Mutational analysis of a minibinder against a YhcG PDDEXK nuclease domain-containing protein

The target is a YhcG PDDEXK nuclease domain-containing protein from the spotted fever group. Its sequence, possibly a single domain, is: MRKIRKSINNFGHTLPAMQSDLAKSIIKNPYNLEFLDIKENILERKLENKLIDNIKDFLLELGQDFAFIGNQYHIELEGEDYYLDLVFYHVKLKCYVVIELKTGKFKPEYAEKLNFYLNLVDHKIKDETDNPTIGVILCEAKRNITVEYAIESLQKPIGIAQFKLTEEFLRN

The site combines a helix bearing nonpolar and charged side chains with largely hydrophobic strands and nearby loops. The starting design is a helical minibinder of 75 residues: SELEVLFELLAYFVTAMRNLKEDELEEFSKNFKEYLRELKKASPEERERILRGMPKAAREFFRKAFRKEEELKKQ

Predicted structure:
């Protein structure tokens, strides 16, 4: 297995010290991306649904501190409707956690959109006693510099978790 | 940090799921909670027997998950 680089996030700039220490460093490594061209339209939608269900199960069974709030979680602001992929509450961090799944490579617009979603949760959903909402983007691996630049000026705590597309990672 | 490890493991989980064939993915998704519970109860020797019956991607995920769990338990 390749050595994993330090993950990219802005938690040190956007979280209280204790929450930042616990939320830091989501590991990002690009691997092979050629696998998914033609099947993606149909499998992508099917895979996304299965991933969402299984990410829920993963966090509830392995995280132990996550309470599931909803998927496709609806928030309205000024007559506009917004839908968040997954929303949890973390009982030890005492904050909401928003997870957005992207089946392709990271794009800077994903971080901006998630930052806005965190604002929606912080202003419309969370209580004053809750700590700031944390966002995580799960996406296909990409060059780390692009991720760094995309989140550098954002004010909300965002981490990027990257997954690999090919069996080559798992052969060894 | 516990959260860092958890999201690292989540990214690896997604990697494993994306590297399963469609029928393997269906079986893994359907039985994930049961596999995890059985593996948690098993002795180390029995755990390896159960894992060898799984597709490689699923087997490697569970091995990583339990190694990370041991690292988090700190004495």
């Amino acid at each position: 297995m390749r050595k994993i680089r330090k993950s990219i996030n802005n938690f040190g700039h956007t979280l209280p010290a204790m929450q930042s220490d616990l939320a830091k460093s989501i590991i990002k490594n690009p691997y092979n991306l050629e696998f998914l061209d033609i099947k993606e339209n149909i499998l992508e939608r099917k895979l996304e649904n299965k991933l969402i269900d299984n990410i829920k199960d993963f966090l509830l069974e392995l995280g132990q501190d996550f309470a599931f709030i909803g998927n496709q979680y609806h928030i309205e602001l000024e007559g506009e409707d917004y839908y968040l992929d997954l929303v949890f509450y973390h009982v030890k961090l005492k904050c909401y956690v928003v997870i957005e799944l992207k089946t392709g490579k990271f794009k800077p617009e994903y971080a901006e959109k998630l930052n806005f979603y965190l604002n929606l949760v912080d202003h419309k959903i969370k209580d004053e006693t809750d700590n700031p909402t944390i966002g995580v983007i799960l996406c296909e691996a990409k060059r780390n510099i692009t991720v760094e630049y995309a989140i550098e000026s954002l004010q909300k705590p965002i981490g990027i978790a990257q997954f690999k597309l090919t069996e080559e990672f798992l052969r060894n | 940090s516990e959260l860092e490890v958890l999201f690292e493991l989540l990214a690896y989980f997604v990697t494993a799921m994306r590297n399963l064939k469609e029928d393997e993915l269906e079986e893994f998704s359907k039985n994930f909670k049961e596999y995890l519970r059985e593996l948690k109860k098993a002795s180390p020797e029995e755990r390896e027997r159960i894992l060898r019956g799984m597709p490689k991607a699923a087997r490697e995920f569970f091995r990583k998950a339990f190694r990370k769990e041991e690292e988090l338990k700190k004495q």

All structures and binding effects described here are computed rather than measured. Each mutant of the binder is made from, and compared with, the best design so far, called the reference.

Leu6Tyr replaces a leucine in binder helix 1 that rests against target Phe58, Leu59, Leu62, Gly63 and Phe66. Upon this mutation, the complex is predicted to form less readily. The tyrosine hydrogen-bonds to the backbone of target Leu62 but leaves Phe58 and Leu59, suggesting that the bond does not repay the lost packing in this setting.

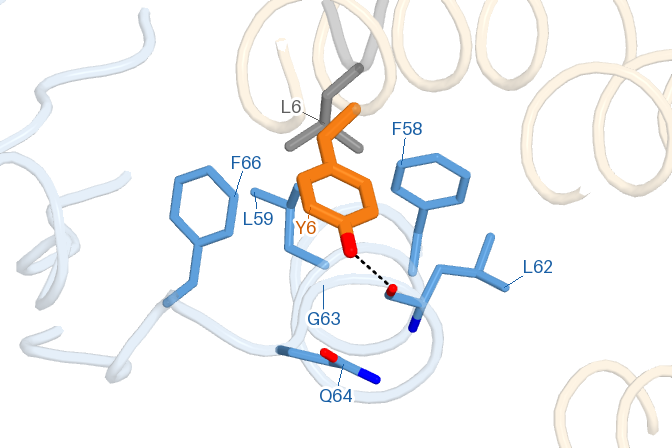
Leu6Tyr, with the old side chain in gray, the new one in orange, and target residues including Phe58, Leu62 and Phe66 in blue. Here and below, any dashes link polar atoms that lie close in one sampled model; only those that persist from model to model count as bonds in the text.

Ala11Ile and Leu36Met change an alanine that grazes target Ala161, Gln162 and Phe163, and a helix 2 leucine lying against target Glu61 and Leu62. Predicted affinity turns out far lower. Ile11 meets target Ala161 and Phe163, Met36 retains only Leu62, and the binder shifts. Extra bulk against the strand may displace it, although neither mutation is tested alone.

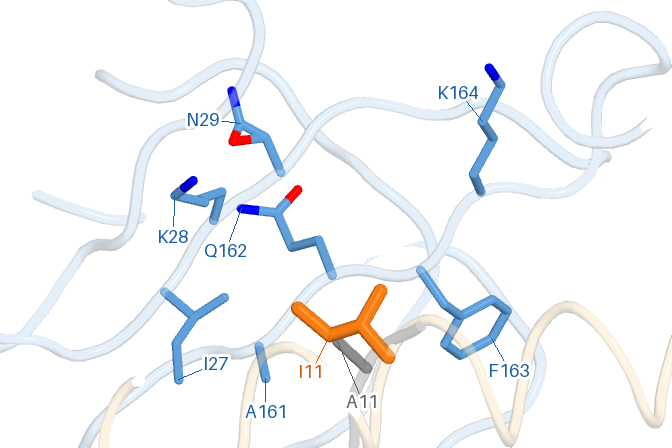
Ala11Ile beside target Ala161, Gln162 and Phe163.

Arg18Trp and Arg37Glu replace one arginine that contacts target Leu47, Phe163 and Leu165, and another that forms a salt bridge with target Glu61. According to the prediction, this mutant binds worse than the reference. Trp18 loses target Phe163, Glu37 has no stable partner, and binder Lys33 separates from target Asp57. Charge reversal beside this acidic patch plausibly contributes.

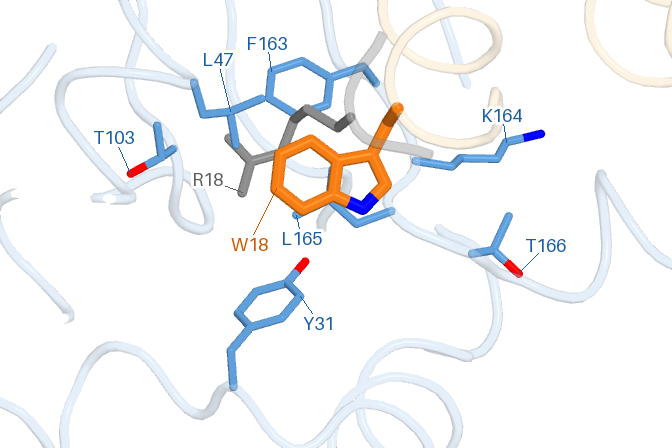
Arg18Trp among target Leu47, Phe163 and Leu165.

Glu4Leu and Leu9Val alter a glutamate with no persistent target contact and a leucine that touches target Phe58. With both mutations, the modelled complex forms less readily. Val9 still reaches Phe58, but the binder moves and its Lys33 loses the salt bridge to target Asp57. Valine is shorter and less suited to helices than leucine, which may play a part.

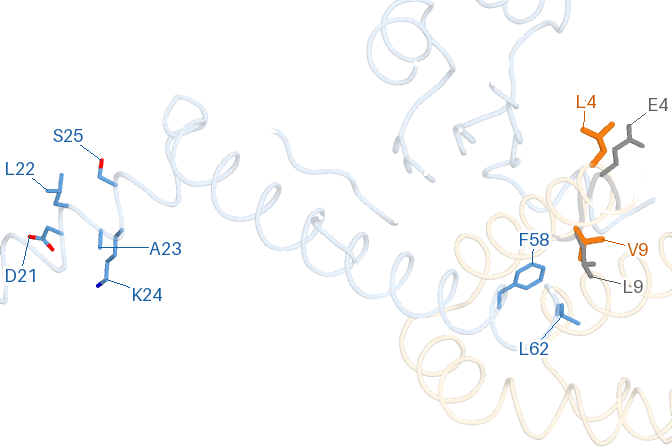
Glu4Leu and Leu9Val, with target residues including Phe58 and Leu62.

Met17Phe and Ser29Glu affect a methionine set against target Leu51 and Asn54, and a serine hydrogen-bonded to the same asparagine. Computed affinity turns out much lower. No reliable bound arrangement emerges, so new contacts cannot be assigned. Two larger side chains may crowd target Asn54.

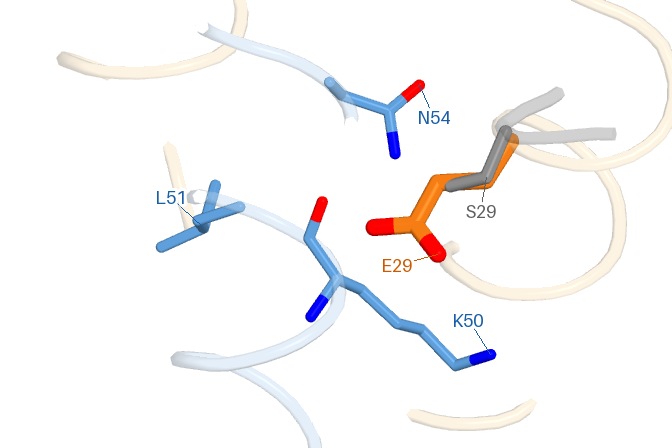
Ser29Glu, overlaid on the reference pose, near target Lys50, Leu51 and Asn54.

Leu25Val and Phe61Glu change a leucine touching target Lys50 and a helix 4 phenylalanine touching target Phe58. The mutant is predicted to bind far worse than the reference, and its position on the target is uncertain. A charge in place of an aromatic contact is a likely cost, though the valine may also matter.

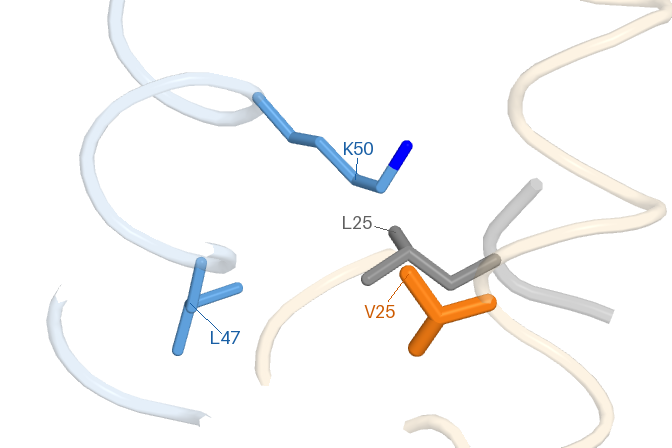
Leu25Val, superimposed on the reference pose, near target Leu47 and Lys50.

Arg18Asn and Ser29Leu replace the arginine lying along target Leu47, Phe163 and Leu165, and the serine bonded to target Asn54. Upon these mutations, the complex is expected to form much less readily. Asn18 reaches only Leu165, while Leu29 leans on target Lys50 and Asn54 without the hydrogen bond. Shorter reach and the missing bond could both contribute, as could packing lost elsewhere.

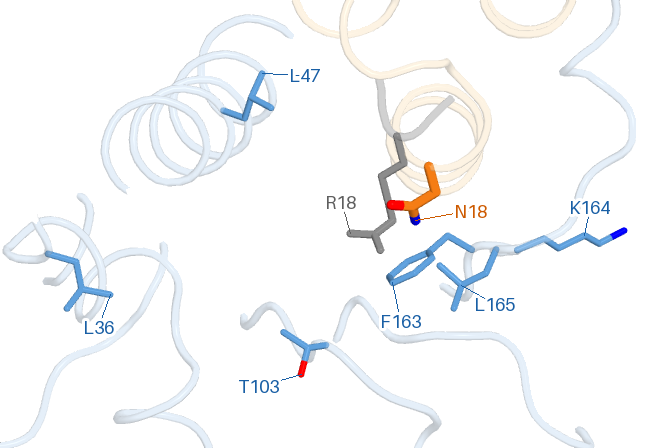
Arg18Asn with target Leu47, Phe163 and Leu165.

Tyr12Asp removes a ring that contacts target Phe169. Predicted affinity turns out essentially unchanged, and the reference is kept. Asp12 forms a salt bridge with target Lys6, which may offset the loss of the ring contact and of packing between binder Lys56 and target Leu170.

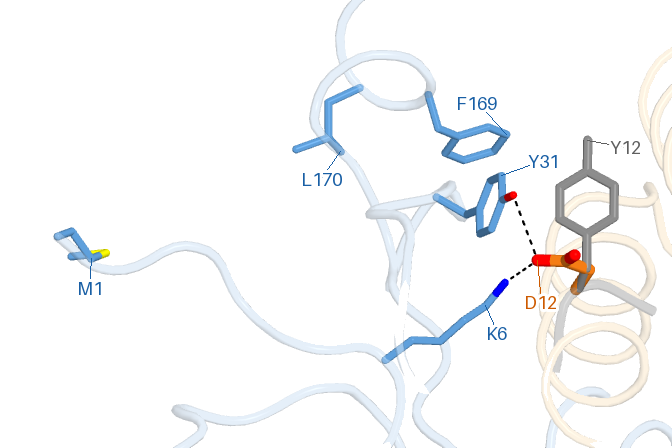
Tyr12Asp near target Lys6, Phe169 and Leu170.

Thr15Glu and Glu69Leu change a threonine that touches target Lys164 and Phe169 and bonds to the Lys164 backbone, and a helix 4 glutamate without a stable target partner. According to the prediction, this mutant binds better, and it becomes the reference. Glu15 keeps the backbone bond, Leu69 settles against target Leu62, and binder Lys40 gains contact with Leu62 and a salt bridge to target Glu61. Fuller burial of Leu62 is a plausible reason, but the two effects are not separated.

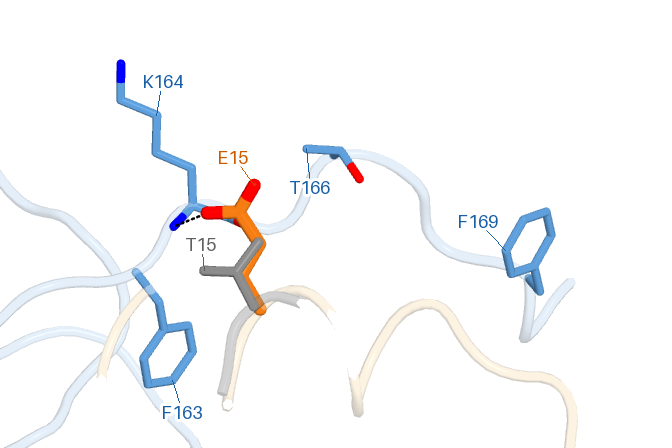
Thr15Glu beside target Phe163, Lys164 and Phe169.

Ala11Asp and Leu25Ile alter an alanine now nestled against target Ala161, Gln162 and Phe163, and a leucine contacting target Leu47 and Lys50. With this pair, the complex is predicted to form far less readily, and no dependable pose results. Burying a carboxylate against the strand is probably costly, although branching at position 25 could also disturb helix 2.

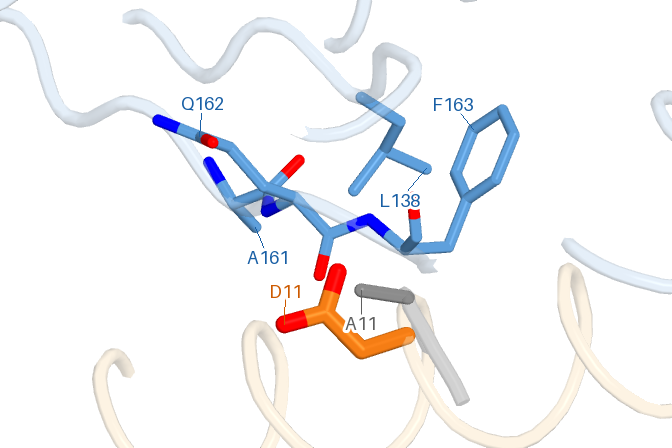
Ala11Asp, overlaid on the reference pose, with target Leu138, Ala161, Gln162 and Phe163.

Ala57Ser adds a hydroxyl to a helix 4 residue with no lasting target contact. Modelled affinity turns out about the same, and the reference stands. The serine also stays clear of the target, consistent with a position outside the interface.

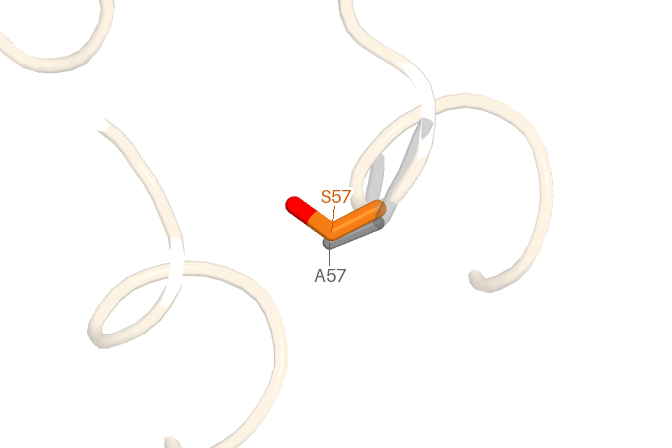
Ala57Ser, with no target residue near enough to be drawn.

Met17Ser shortens the side chain that lies against target Leu51 and Asn54. The mutant is predicted to bind worse than the reference. Serine only brushes these residues, and binder Phe7 and Ala11 lose some strand contacts. Despite gains elsewhere, the methionine appears to fill space that serine cannot.

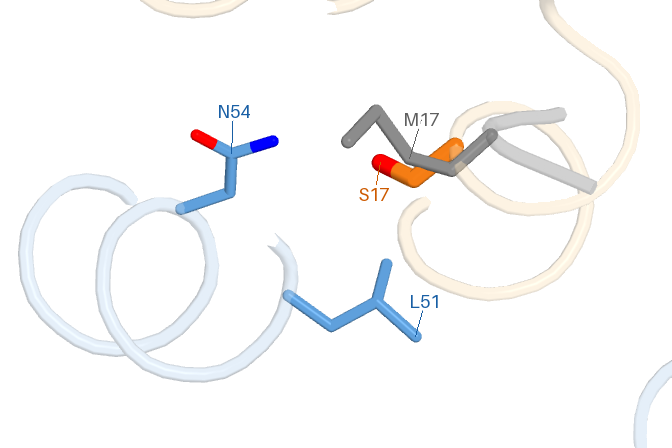
Met17Ser facing target Leu51 and Asn54.

Leu6Ile and Arg18Gln change the leucine contacting target Phe58, Leu59, Gly63 and Phe66, and the arginine contacting target Leu47, Phe163 and Leu165. Upon these mutations, the computed complex forms less readily. Ile6 retains only Gly63, Gln18 loses Leu47, and binder Glu2 approaches the like-charged target Asp65. Thinner packing at both positions probably contributes.

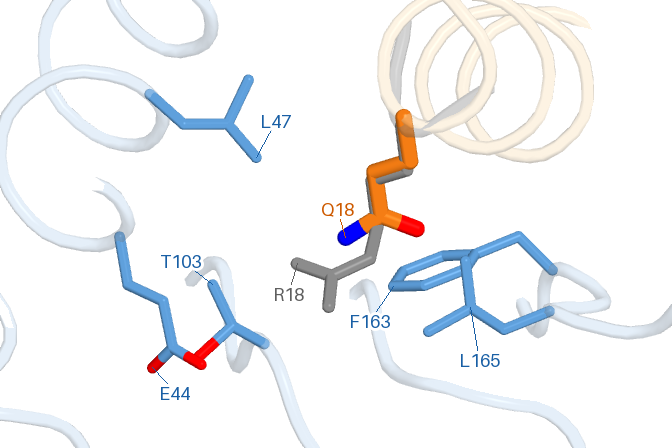
Arg18Gln near target Leu47, Phe163 and Leu165.

Leu6Tyr is now made in the reference carrying Glu15 and Leu69, where Leu6 touches target Phe58, Leu59, Gly63 and Phe66. Predicted affinity turns out higher, and the mutation is carried forward. Here the tyrosine keeps target Leu59 and bonds to the backbone of Gln64 instead of Leu62, while binder Leu3 gains target Leu93 and Ile134. The contrast with the earlier result suggests that the value of this ring depends on how the surrounding interface seats it.

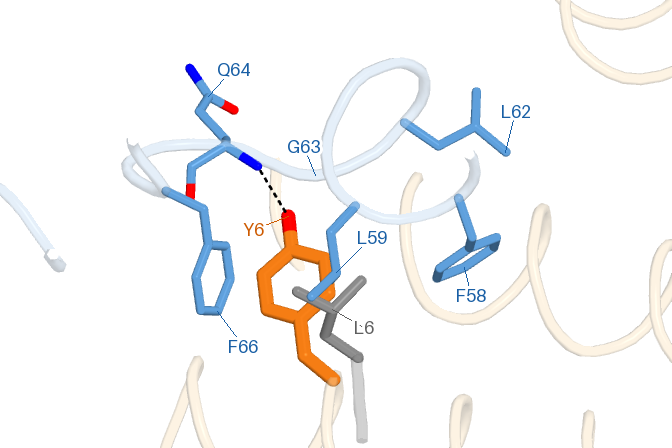
Leu6Tyr among target Leu59, Gly63, Gln64 and Phe66.

Phe13Leu and Ala57Ser replace a phenylalanine resting on target Asn54 and Ile55, and the alanine away from the interface. According to the prediction, this mutant binds better, and it becomes the reference with both mutations. Leu13 keeps the same partners, while binder Val14 gains target Leu51 and Ile55. Since Ala57Ser alone is neutral in an earlier reference, the leucine is the likelier cause, perhaps letting helix 1 sit closer.

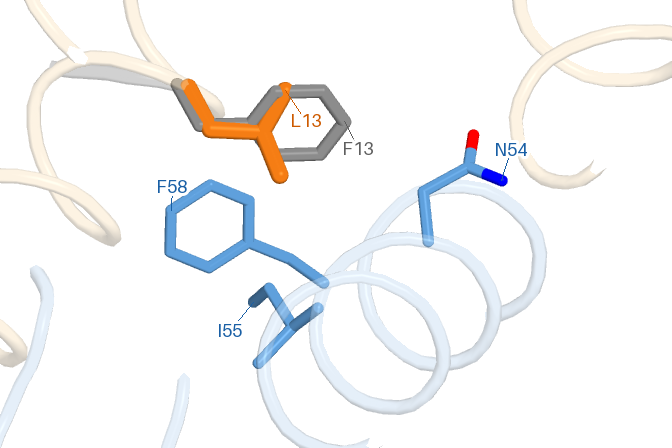
Phe13Leu, with the previous binder overlaid on the new pose, beside target Asn54, Ile55 and Phe58.

Glu15Ser and Lys64Glu change two partners of target Arg2. Glu15 forms a salt bridge with it and also engages target Phe163 and Lys164, while Lys64 bonds to the Arg2 backbone and touches target Met1 and Ile4. The complex is predicted to form about as readily, so neither mutation is retained. Ser15 keeps the bond to the Lys164 backbone and meets target Phe169, while Glu64 holds only Ile4. The links to Arg2 therefore seem dispensable.

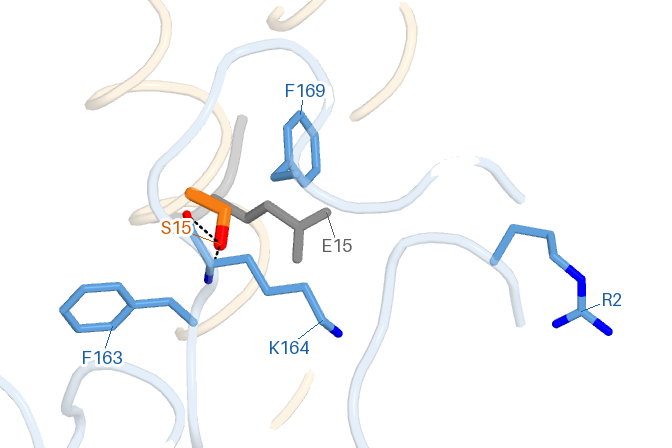
Glu15Ser with target Arg2, Phe163, Lys164 and Phe169.

Glu4Gln and Arg67Val alter a glutamate hydrogen-bonded to target Asn9 and an arginine that skims target Met1. Computed affinity turns out roughly unchanged, leaving the reference in place. Neither new residue holds a target contact, and binder Lys33 loses its salt bridge with target Asp57 while binder Asn19 gains a bond to the target Lys164 backbone. These polar exchanges may be minor or may cancel.

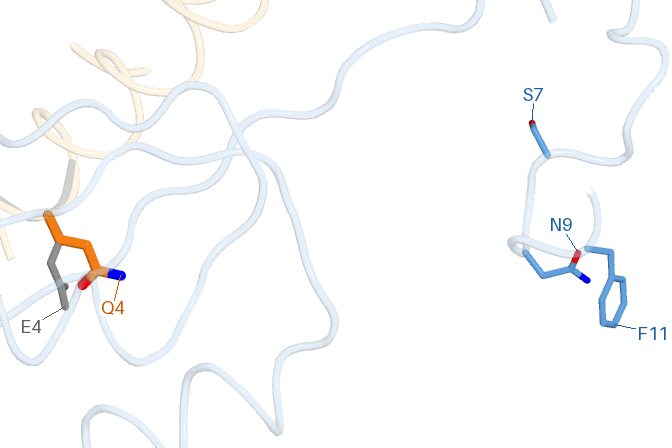
Glu4Gln near target Ser7, Asn9 and Phe11.

Leu13Glu and Ala65Val change the leucine against target Asn54 and Ile55, and an alanine against target Phe58. The mutant is predicted to bind far worse than the reference and cannot be placed reliably. A charge beside Ile55, crowding at Phe58, or both could be responsible.

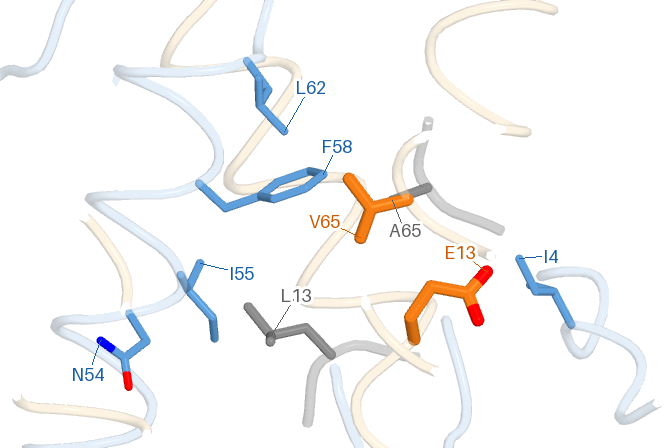
Leu13Glu and Ala65Val, superimposed on the reference pose, near target Asn54, Ile55 and Phe58.

The best design overall carries Leu6Tyr, Phe13Leu, Thr15Glu, Ala57Ser and Glu69Leu. It is predicted to bind far better than the starting design, with a confidently modelled interface. Its sequence is: SELEVYFELLAYLVEAMRNLKEDELEEFSKNFKEYLRELKKASPEERERILRGMPKSAREFFRKAFRKLEELKKQ

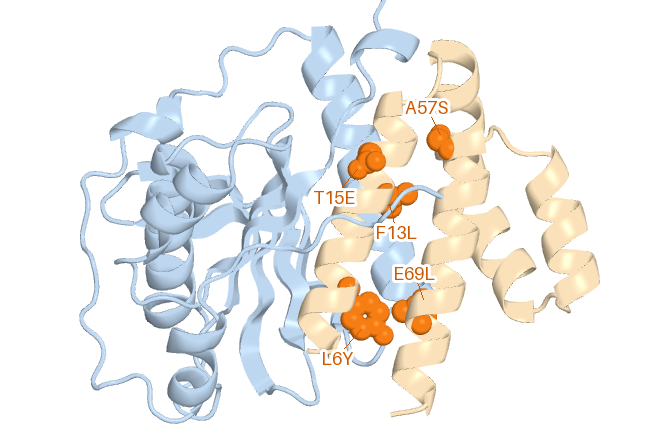
The final complex, with the target in pale blue, the binder in pale orange, and side chains that differ from the start as orange spheres.

The predictions favor a binder whose helix 1 presents a largely nonpolar face. Binder Leu3 and Phe7 cover the target strands, while Leu9, Leu10, Leu13, Val14 and Met17 together cover target Leu51, Ile55, Phe58 and Leu59. Leucine appears preferable to phenylalanine at binder position 13, and methionine to serine at 17. Tyrosine at 6 is favored with Glu15 and Leu69 present, but not in the starting design. Paired mutants suggest, less directly, keeping a small alanine at 11 and a long arginine at 18. At 15, threonine, glutamate and serine all bond to the target Lys164 backbone.

Around this core, the favored design pairs binder Ser29 with target Asn54 and binder Glu26 with target Lys50, and directs basic residues at 33, 37 and 40 toward target Asp57 and Glu61. Binder helix 4 adds nonpolar cover, with Phe61 and Ala65 on target Phe58 and Leu69 on target Leu62. Binder positions 12, 57, 64 and 67 tolerate the substitutions tried. On the evidence of paired mutants only, the predictions disfavor acidic residues at 11, 13, 37 and 61, and extra bulk at 11, 17, 29 and 65.